# Shaping a minibinder against a DUF5615 protein

The target is a DUF5615 domain-containing protein from Pedobacter, possibly a single domain of it.

Target sequence: MNTFTNDWEFWLDENISPIIAKWLMEEINIKCISFHFLKLNKTSDIEVYNLARSKEKVIVISKDSDFPELVAWKGTPPKVIFLKFGNCSNKKFYEKLKSKIYDAMEELIYGDLDIFEINKD

Starting binder, 91 residues: MKELLEIKRQAEEHFRELREIQNAGDGKEIAYRKIMKLARKIFDTYLWLMRYAERMRGKMTKEEYRLWMKLKAFLRFIGSGLYELYEEVIQ

Co-folded model of the target and the binder:
Amino acid sequence: MNTFTNDWEFWLDENISPIIAKWLMEEINIKCISFHFLKLNKTSDIEVYNLARSKEKVIVISKDSDFPELVAWKGTPPKVIFLKFGNCSNKKFYEKLKSKIYDAMEELIYGDLDIFEINKD
Amino acid sequence: MKELLEIKRQAEEHFRELREIQNAGDGKEIAYRKIMKLARKIFDTYLWLMRYAERMRGKMTKEEYRLWMKLKAFLRFIGSGLYELYEEVIQ
């Protein structure tokens, strides 16, 4: 178990393939939940935000600006990893996320950032 | 420090715009459009502030860090005030 993130959950936005959550849990050993299945049940972004807020130790991983905008507007928690890289294979997507995720966790969990951007390099 | 001062200028402009919306007496449709436009501006400035801190990790002076924390709090304050207006308009 990764004690660095023992109490924190990572919630992956609906437009991120559930396979990414699986790979993160298997390789990085973090607790991941994919919205993909929640959105199939028509749970709104604001409802997900409110759930994350009540749970407190949540980092939302998002490809679009909707969740980062909610955090900027309504506050933290939750914290956000904002992915600013385009469509690519799940493997390339995962490798990019993996390359930055420890820095993101450090800044969001122990630092002062509320939103950590991962850009296309 | 120059970049933080520009972020500060933008935040001050956002606050003035918030006050203008509060005082305008516009109908709901016009007010809603102004609110959503300002919300985007605040978000863009907030992201810039986050990117600044990430780029300057370990390199900010104590004075810069103090200003950065103040600007974060100020943008949150403006966002909260704008959200209150948003809630009034959508009722």
């Amino acid at each position: 178990m990764n004690t660095f993130t023992n109490d924190w959950e990572f919630w992956l936005d609906e437009n991120i393939s559930p396979i990414i959550a699986k790979w993160l849990m298997e390789e990085i050993n973090i607790k991941c939940i994919s919205f993909h299945f929640l959105k199939l049940n028509k749970t709104s972004d604001i409802e997900v935000y409110n759930l994350a807020r009540s749970k407190e130790k949540v980092i939302v991983i998002s490809k679009d600006s909707d969740f980062p905008e909610l955090v900027a507007w309504k506050g933290t928690p939750p914290k956000v990893i904002f992915l600013k890289f385009g469509n690519c294979s799940n493997k390339k997507f995962y490798e990019k996320l993996k390359s930055k995720i420890y820095d993101a966790m450090e800044e969001l969990i122990y630092g002062d950032l509320d939103i950590f951007e991962i850009n296309k390099d | 420090m120059k970049e933080l001062l520009e972020i500060k200028r933008q935040a001050e402009e956002h606050f003035r715009e918030l006050r203008e919306i509060q005082n305008a007496g516009d109908g709901k449709e016009i007010a809603y459009r102004k609110i959503m436009k300002l919300a985007r501006k605040i978000f863009d400035t907030y992201l810039w502030l986050m990117r600044y801190a990430e780029r300057m990790r370990g390199k900010m002076t104590k004075e810069e860090y103090r200003l950065w924390m103040k600007l974060k709090a100020f943008l949150r304050f403006i966002g909260s005030g704008l959200y209150e207006l948003y809630e009034e308009v959508i009722q």

The site spans a helical patch around target E69 and W73, an acidic loop carrying D112 and D114, and strand residues F82 and I115 to E117. The binder meets it mainly with its second and third helices. All structures and changes in binding here are computed predictions, not measurements.

Each round makes substitutions in the current lead, the best binder so far.

## The strands and the helical patch

Q: In round 1, does R51P tend to improve or spoil binding?

A: It is predicted to spoil it badly. R51 forms a salt bridge with target E117, and the variant has no reliable placement. Proline removes the charge and probably distorts helix 2.

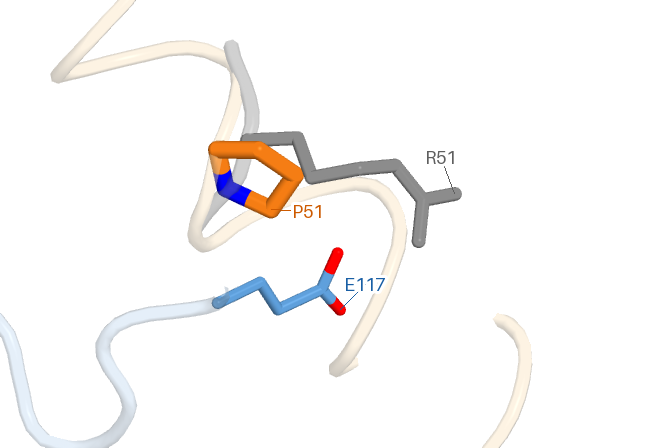
R51P beside target E117, with the old side chain gray, the new one orange and the target blue. Dashes in these pictures mark polar contacts in a single prediction; the discussion ignores those that don't recur across predictions.

Q: How does R40N/R76E/G79D alter the interaction in round 2?

A: The modelled interaction is greatly diminished, with no convincing docked position. In the current lead, R40 pairs with target E69, and R76 hydrogen-bonds to the backbone of target A72 and W73. Losing arginines and adding acids plausibly suits this acidic site poorly.

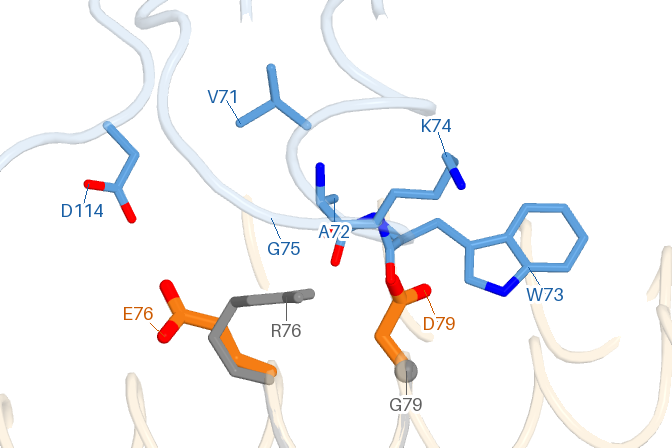
R76E and G79D, overlaid on the earlier pose, near target V71 to G75.

Q: Is binding increased, decreased or unchanged by F43H/L47F/L82F in round 3?

A: Sharply decreased, the prediction says. F43 normally rests on target S65, P68, E69 and A72, and L47 on target F82 and I115, while binder L82 grazes target W73. The variant's placement is too uncertain to show what changes.

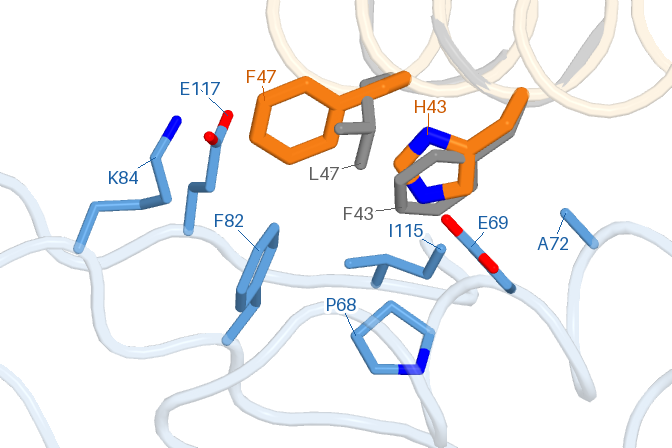
F43H and L47F, overlaid on the earlier pose, near target P68, E69, F82 and I115.

Q: Does A39I/E54Q/W68F make the binder stickier in round 4?

A: Yes, it is predicted to be stickier, and it becomes the current lead. I39 stays against target W73, while F68 keeps target D112 but loses L113. Q54 retains target F116 and adds L113 and a hydrogen bond to the E117 backbone. Shedding a negative charge there may help, though no substitution is tested alone.

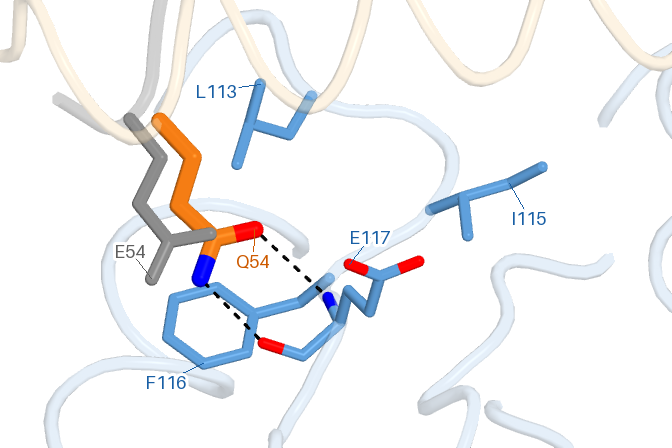
E54Q with target L113, F116 and E117.

## Around target W73 and the acidic loop

Q: In round 5, does I39R improve or spoil binding?

A: It improves predicted binding and is carried forward. Arginine keeps the contact with target W73 and adds a salt bridge to target E69. A long, positive side chain seems to suit this spot between an aromatic ring and an acid.

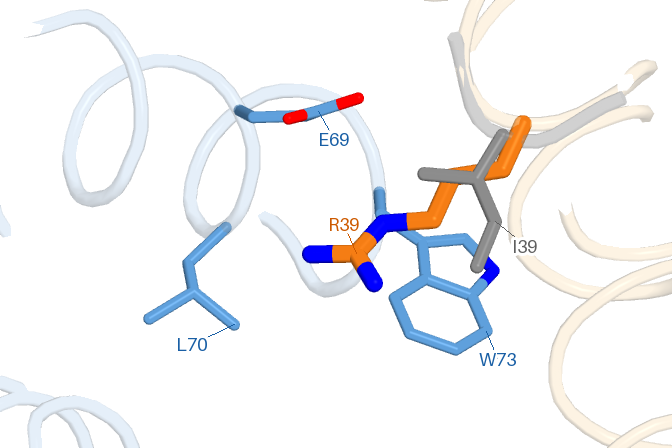
I39R with target E69, L70 and W73.

Q: What does R39H/Q54N/F68H do to the interaction in round 6?

A: The computed interaction is diminished. H39 hydrogen-bonds to target E69 and W73 but forfeits the salt bridge, and the shorter N54 misses the target E117 backbone. Either loss could matter. H68, like F68, only brushes target D112.

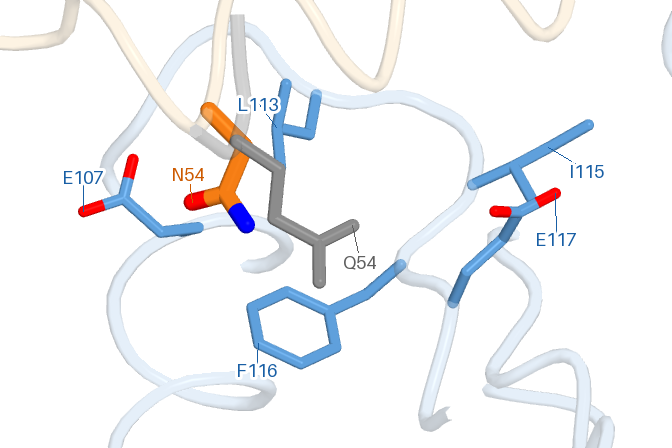
Q54N with target L113, F116 and E117.

Q: In round 7, does M50W/K72R/Y83D increase binding, decrease it or leave it unchanged?

A: Predicted binding is greatly decreased, although D83 gains a salt bridge to target K74. R72 still pairs with target D114, but loses the D112 backbone bond and approaches positive target K79. W50 touches the same residues as methionine. Repulsion or extra bulk may be responsible.

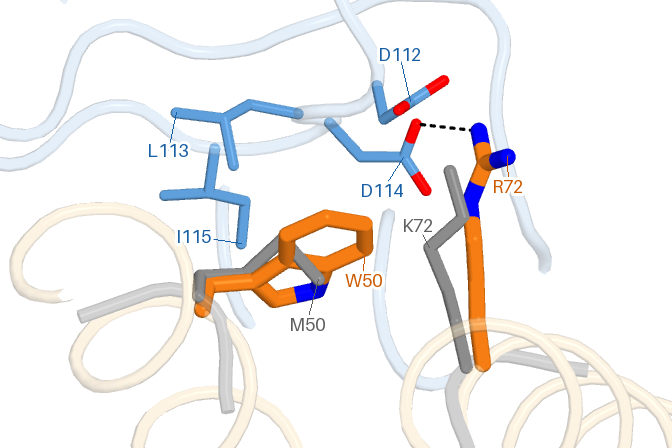
M50W and K72R with target D112 to I115.

Q: Is the binder stickier with M69K in round 8?

A: No, about equally sticky in the model, so the current lead stands. Methionine lies against target D112, whereas lysine hardly reaches it despite its complementary charge.

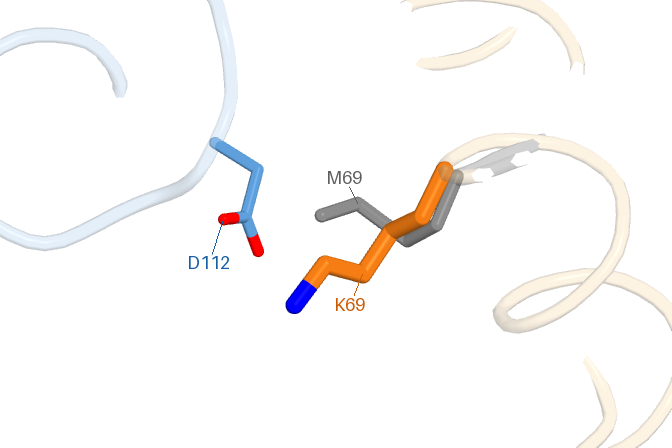
M69K beside target D112.

Q: Does R33K/F68W/M69K tend to improve or spoil binding in round 9?

A: It seems to do neither in the prediction, and is not kept. W68 regains target L113, K69 drifts off target D112, and binder position 33 has no lasting contact either way.

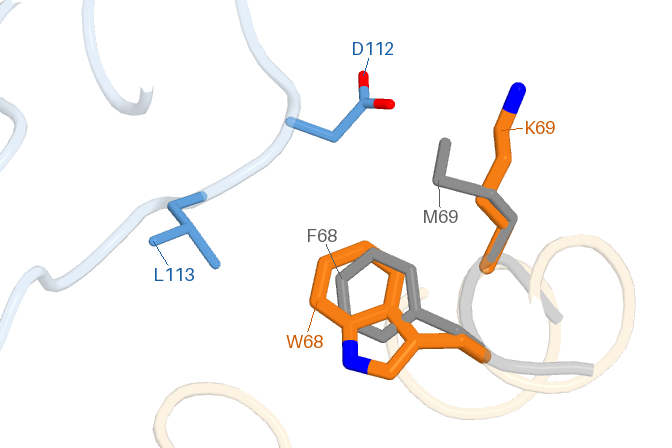
F68W and M69K with target D112 and L113.

## The strand face and its neighbors

Q: How does L47V/Q54W/Y86V alter the interaction in round 10?

A: The predicted interaction is diminished. V47 trades target I115 for E117, and V86 leaves target W73. W54 reaches target D103 and E107 but gives up the E117 backbone bond. The new packing apparently fails to repay these losses.

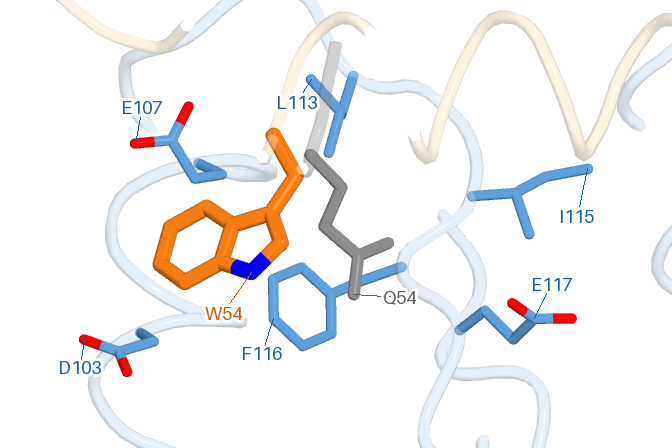
Q54W with target D103, E107, F116 and E117.

Q: How would you classify the effect of L47H/Y65I/Y83L in round 11?

A: Modelled binding is essentially unchanged, and the current lead stays. H47 hydrogen-bonds to target E117 as binder R51 loses its bridge there. I65 lets go of target D112, and L83 of target K74. The contacts do not explain why this costs so little.

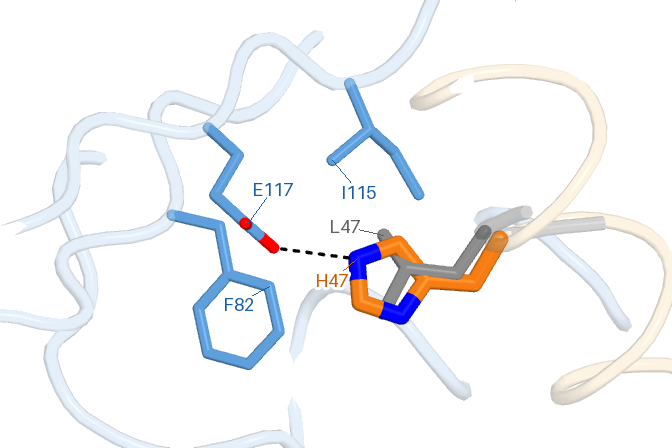
L47H with target F82, I115 and E117.

Q: Does Y46G/K72A/L82P make the binder stickier in round 12?

A: No, it is expected to be far less sticky, and no dependable complex emerges. Gone are the Y46 hydrogen bond and K72 salt bridge to target D114. Glycine and proline may also destabilize both contacting helices.

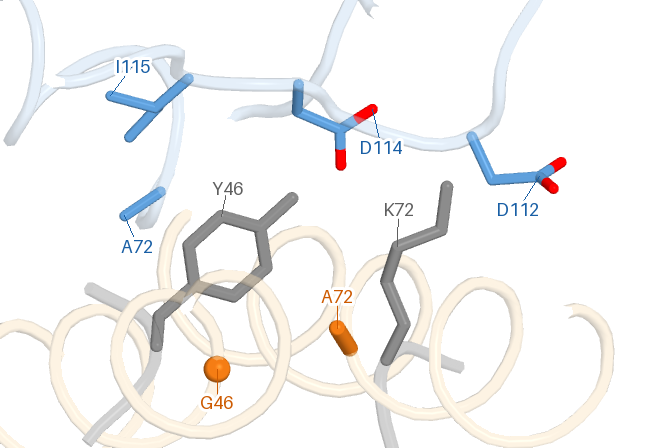
Y46G and K72A, overlaid on the earlier pose, near target A72, D112, D114 and I115.

## From the helical patch to the loop

Q: In round 13, does F43M/Y65R/G79N improve or spoil binding?

A: It spoils predicted binding. R65 forms a salt bridge with target D112 and N79 settles against target W73, but M43 loses target S65 and P68. Binder R39 also loses its bridge to target E69, so weaker coverage of the helical patch is a plausible cause.

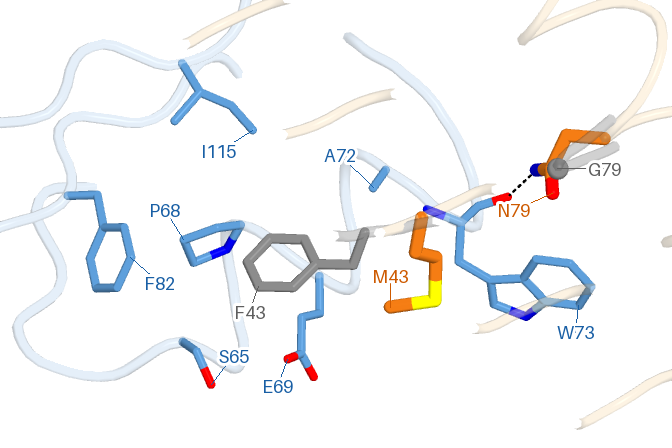
F43M and G79N with target S65, P68, E69, A72 and W73.

Q: How does E17I/R39K/G79A alter the interaction in round 14?

A: The computed interaction is enhanced, making this the current lead. K39 keeps target W73 without the E69 salt bridge, A79 skims target A72 and W73, and binder L82 now rests on that tryptophan. I17 makes no lasting target contact. The contacts offer no clear explanation, though alanine may steady helix 3 better than glycine.

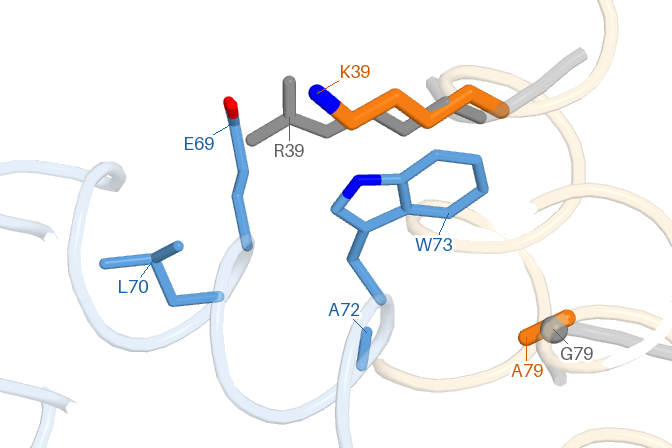
R39K and G79A with target E69, A72 and W73.

Q: Is binding increased, decreased or unchanged by F68R/R76S/Y86R in round 15?

A: Greatly decreased in the model. R68 gains a salt bridge to target D112, but R86 only grazes target W73. S76 loses arginine's hydrogen bonds to the backbone of target V71, A72 and W73, a likely but unproven cause.

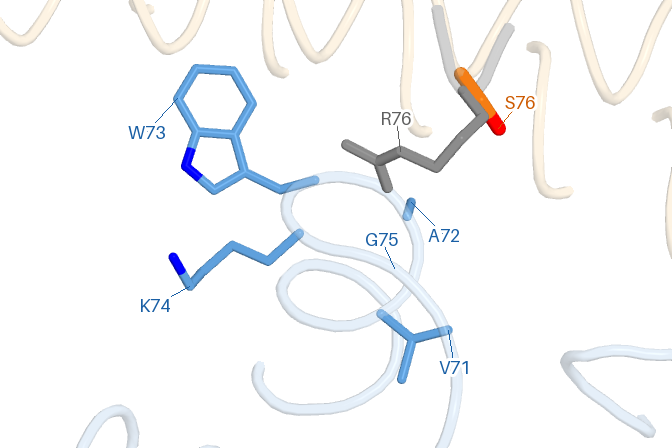
R76S with target V71 to G75.

Q: Is the binder stickier with K39F/Y46R/Y83E in round 16?

A: No, it is predicted to be much less sticky, with no trustworthy bound arrangement. In the current lead, K39 and Y83 touch target W73, while Y46 spans target V71, A72, D114 and I115. Replacing both tyrosines with charged residues may disrupt that packing.

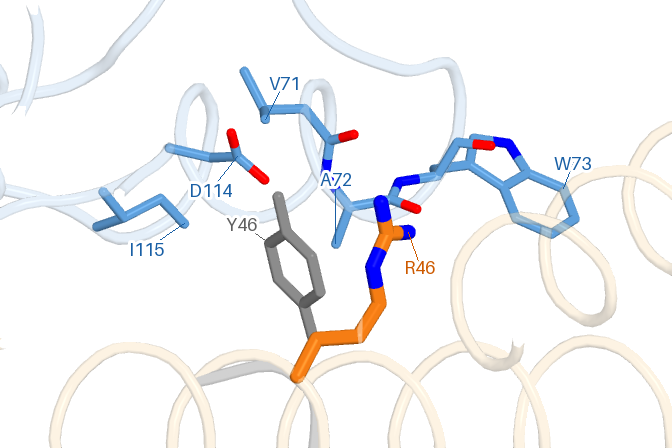
Y46R, overlaid on the earlier pose, near target V71, A72, D114 and I115.

Q: Does M69R tend to improve or spoil binding in round 17?

A: Neither, by the prediction, so it is not kept. Arginine makes only glancing contact with target D112, where methionine packs. As with lysine, a nearby opposite charge does not guarantee a salt bridge.

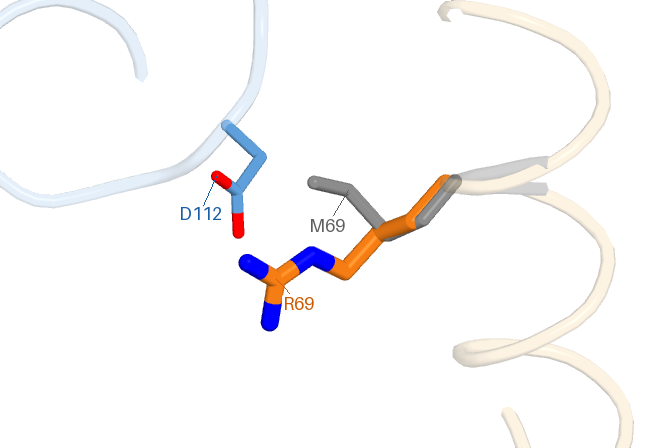
M69R beside target D112.

## What this target wants

The best design comes from round 14. It carries E17I/A39K/E54Q/W68F/G79A relative to the start, and has far better predicted binding and a confidently modelled interface.

Final sequence: MKELLEIKRQAEEHFRILREIQNAGDGKEIAYRKIMKLKRKIFDTYLWLMRYAQRMRGKMTKEEYRLFMKLKAFLRFIASGLYELYEEVIQ

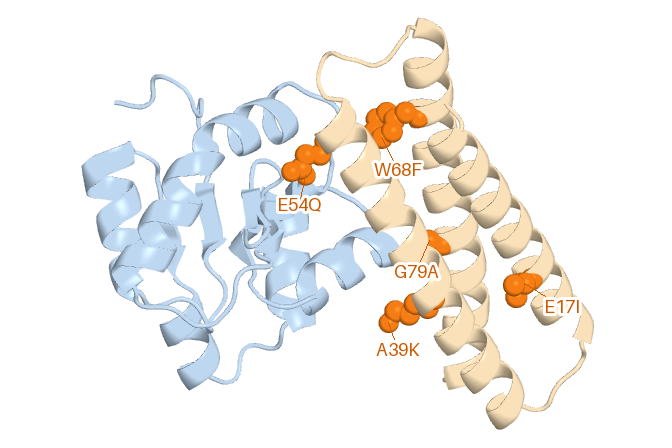
The final complex, with the target pale blue, the binder pale orange and side chains that differ from the start as orange spheres.

The predictions favor a hydrophobic stripe on binder helix 2: aromatic F43 and Y46, then L47 and M50, running from the target's helical patch to its strands. Around it, they favor positive binder residues with specific partners: R40 with target E69, R51 with E117, R57 with D103 and E107, K72 with D114, and R76 with the backbone of V71 to W73.

Beside target W73, the preferred designs have arginine or lysine at binder position 39, with A79, L82, Y83 and Y86 nearby. At binder position 54 they have glutamine, neutral and long enough to reach the target E117 backbone. Most substitutions come in groups, so these individual roles remain inferences.

The predictions disfavor proline in the contacting helices, along with combinations that introduce acids, remove the aromatic residues at binder positions 43 or 46, or shorten R76. Extra positive charge at binder position 69 brings no predicted gain.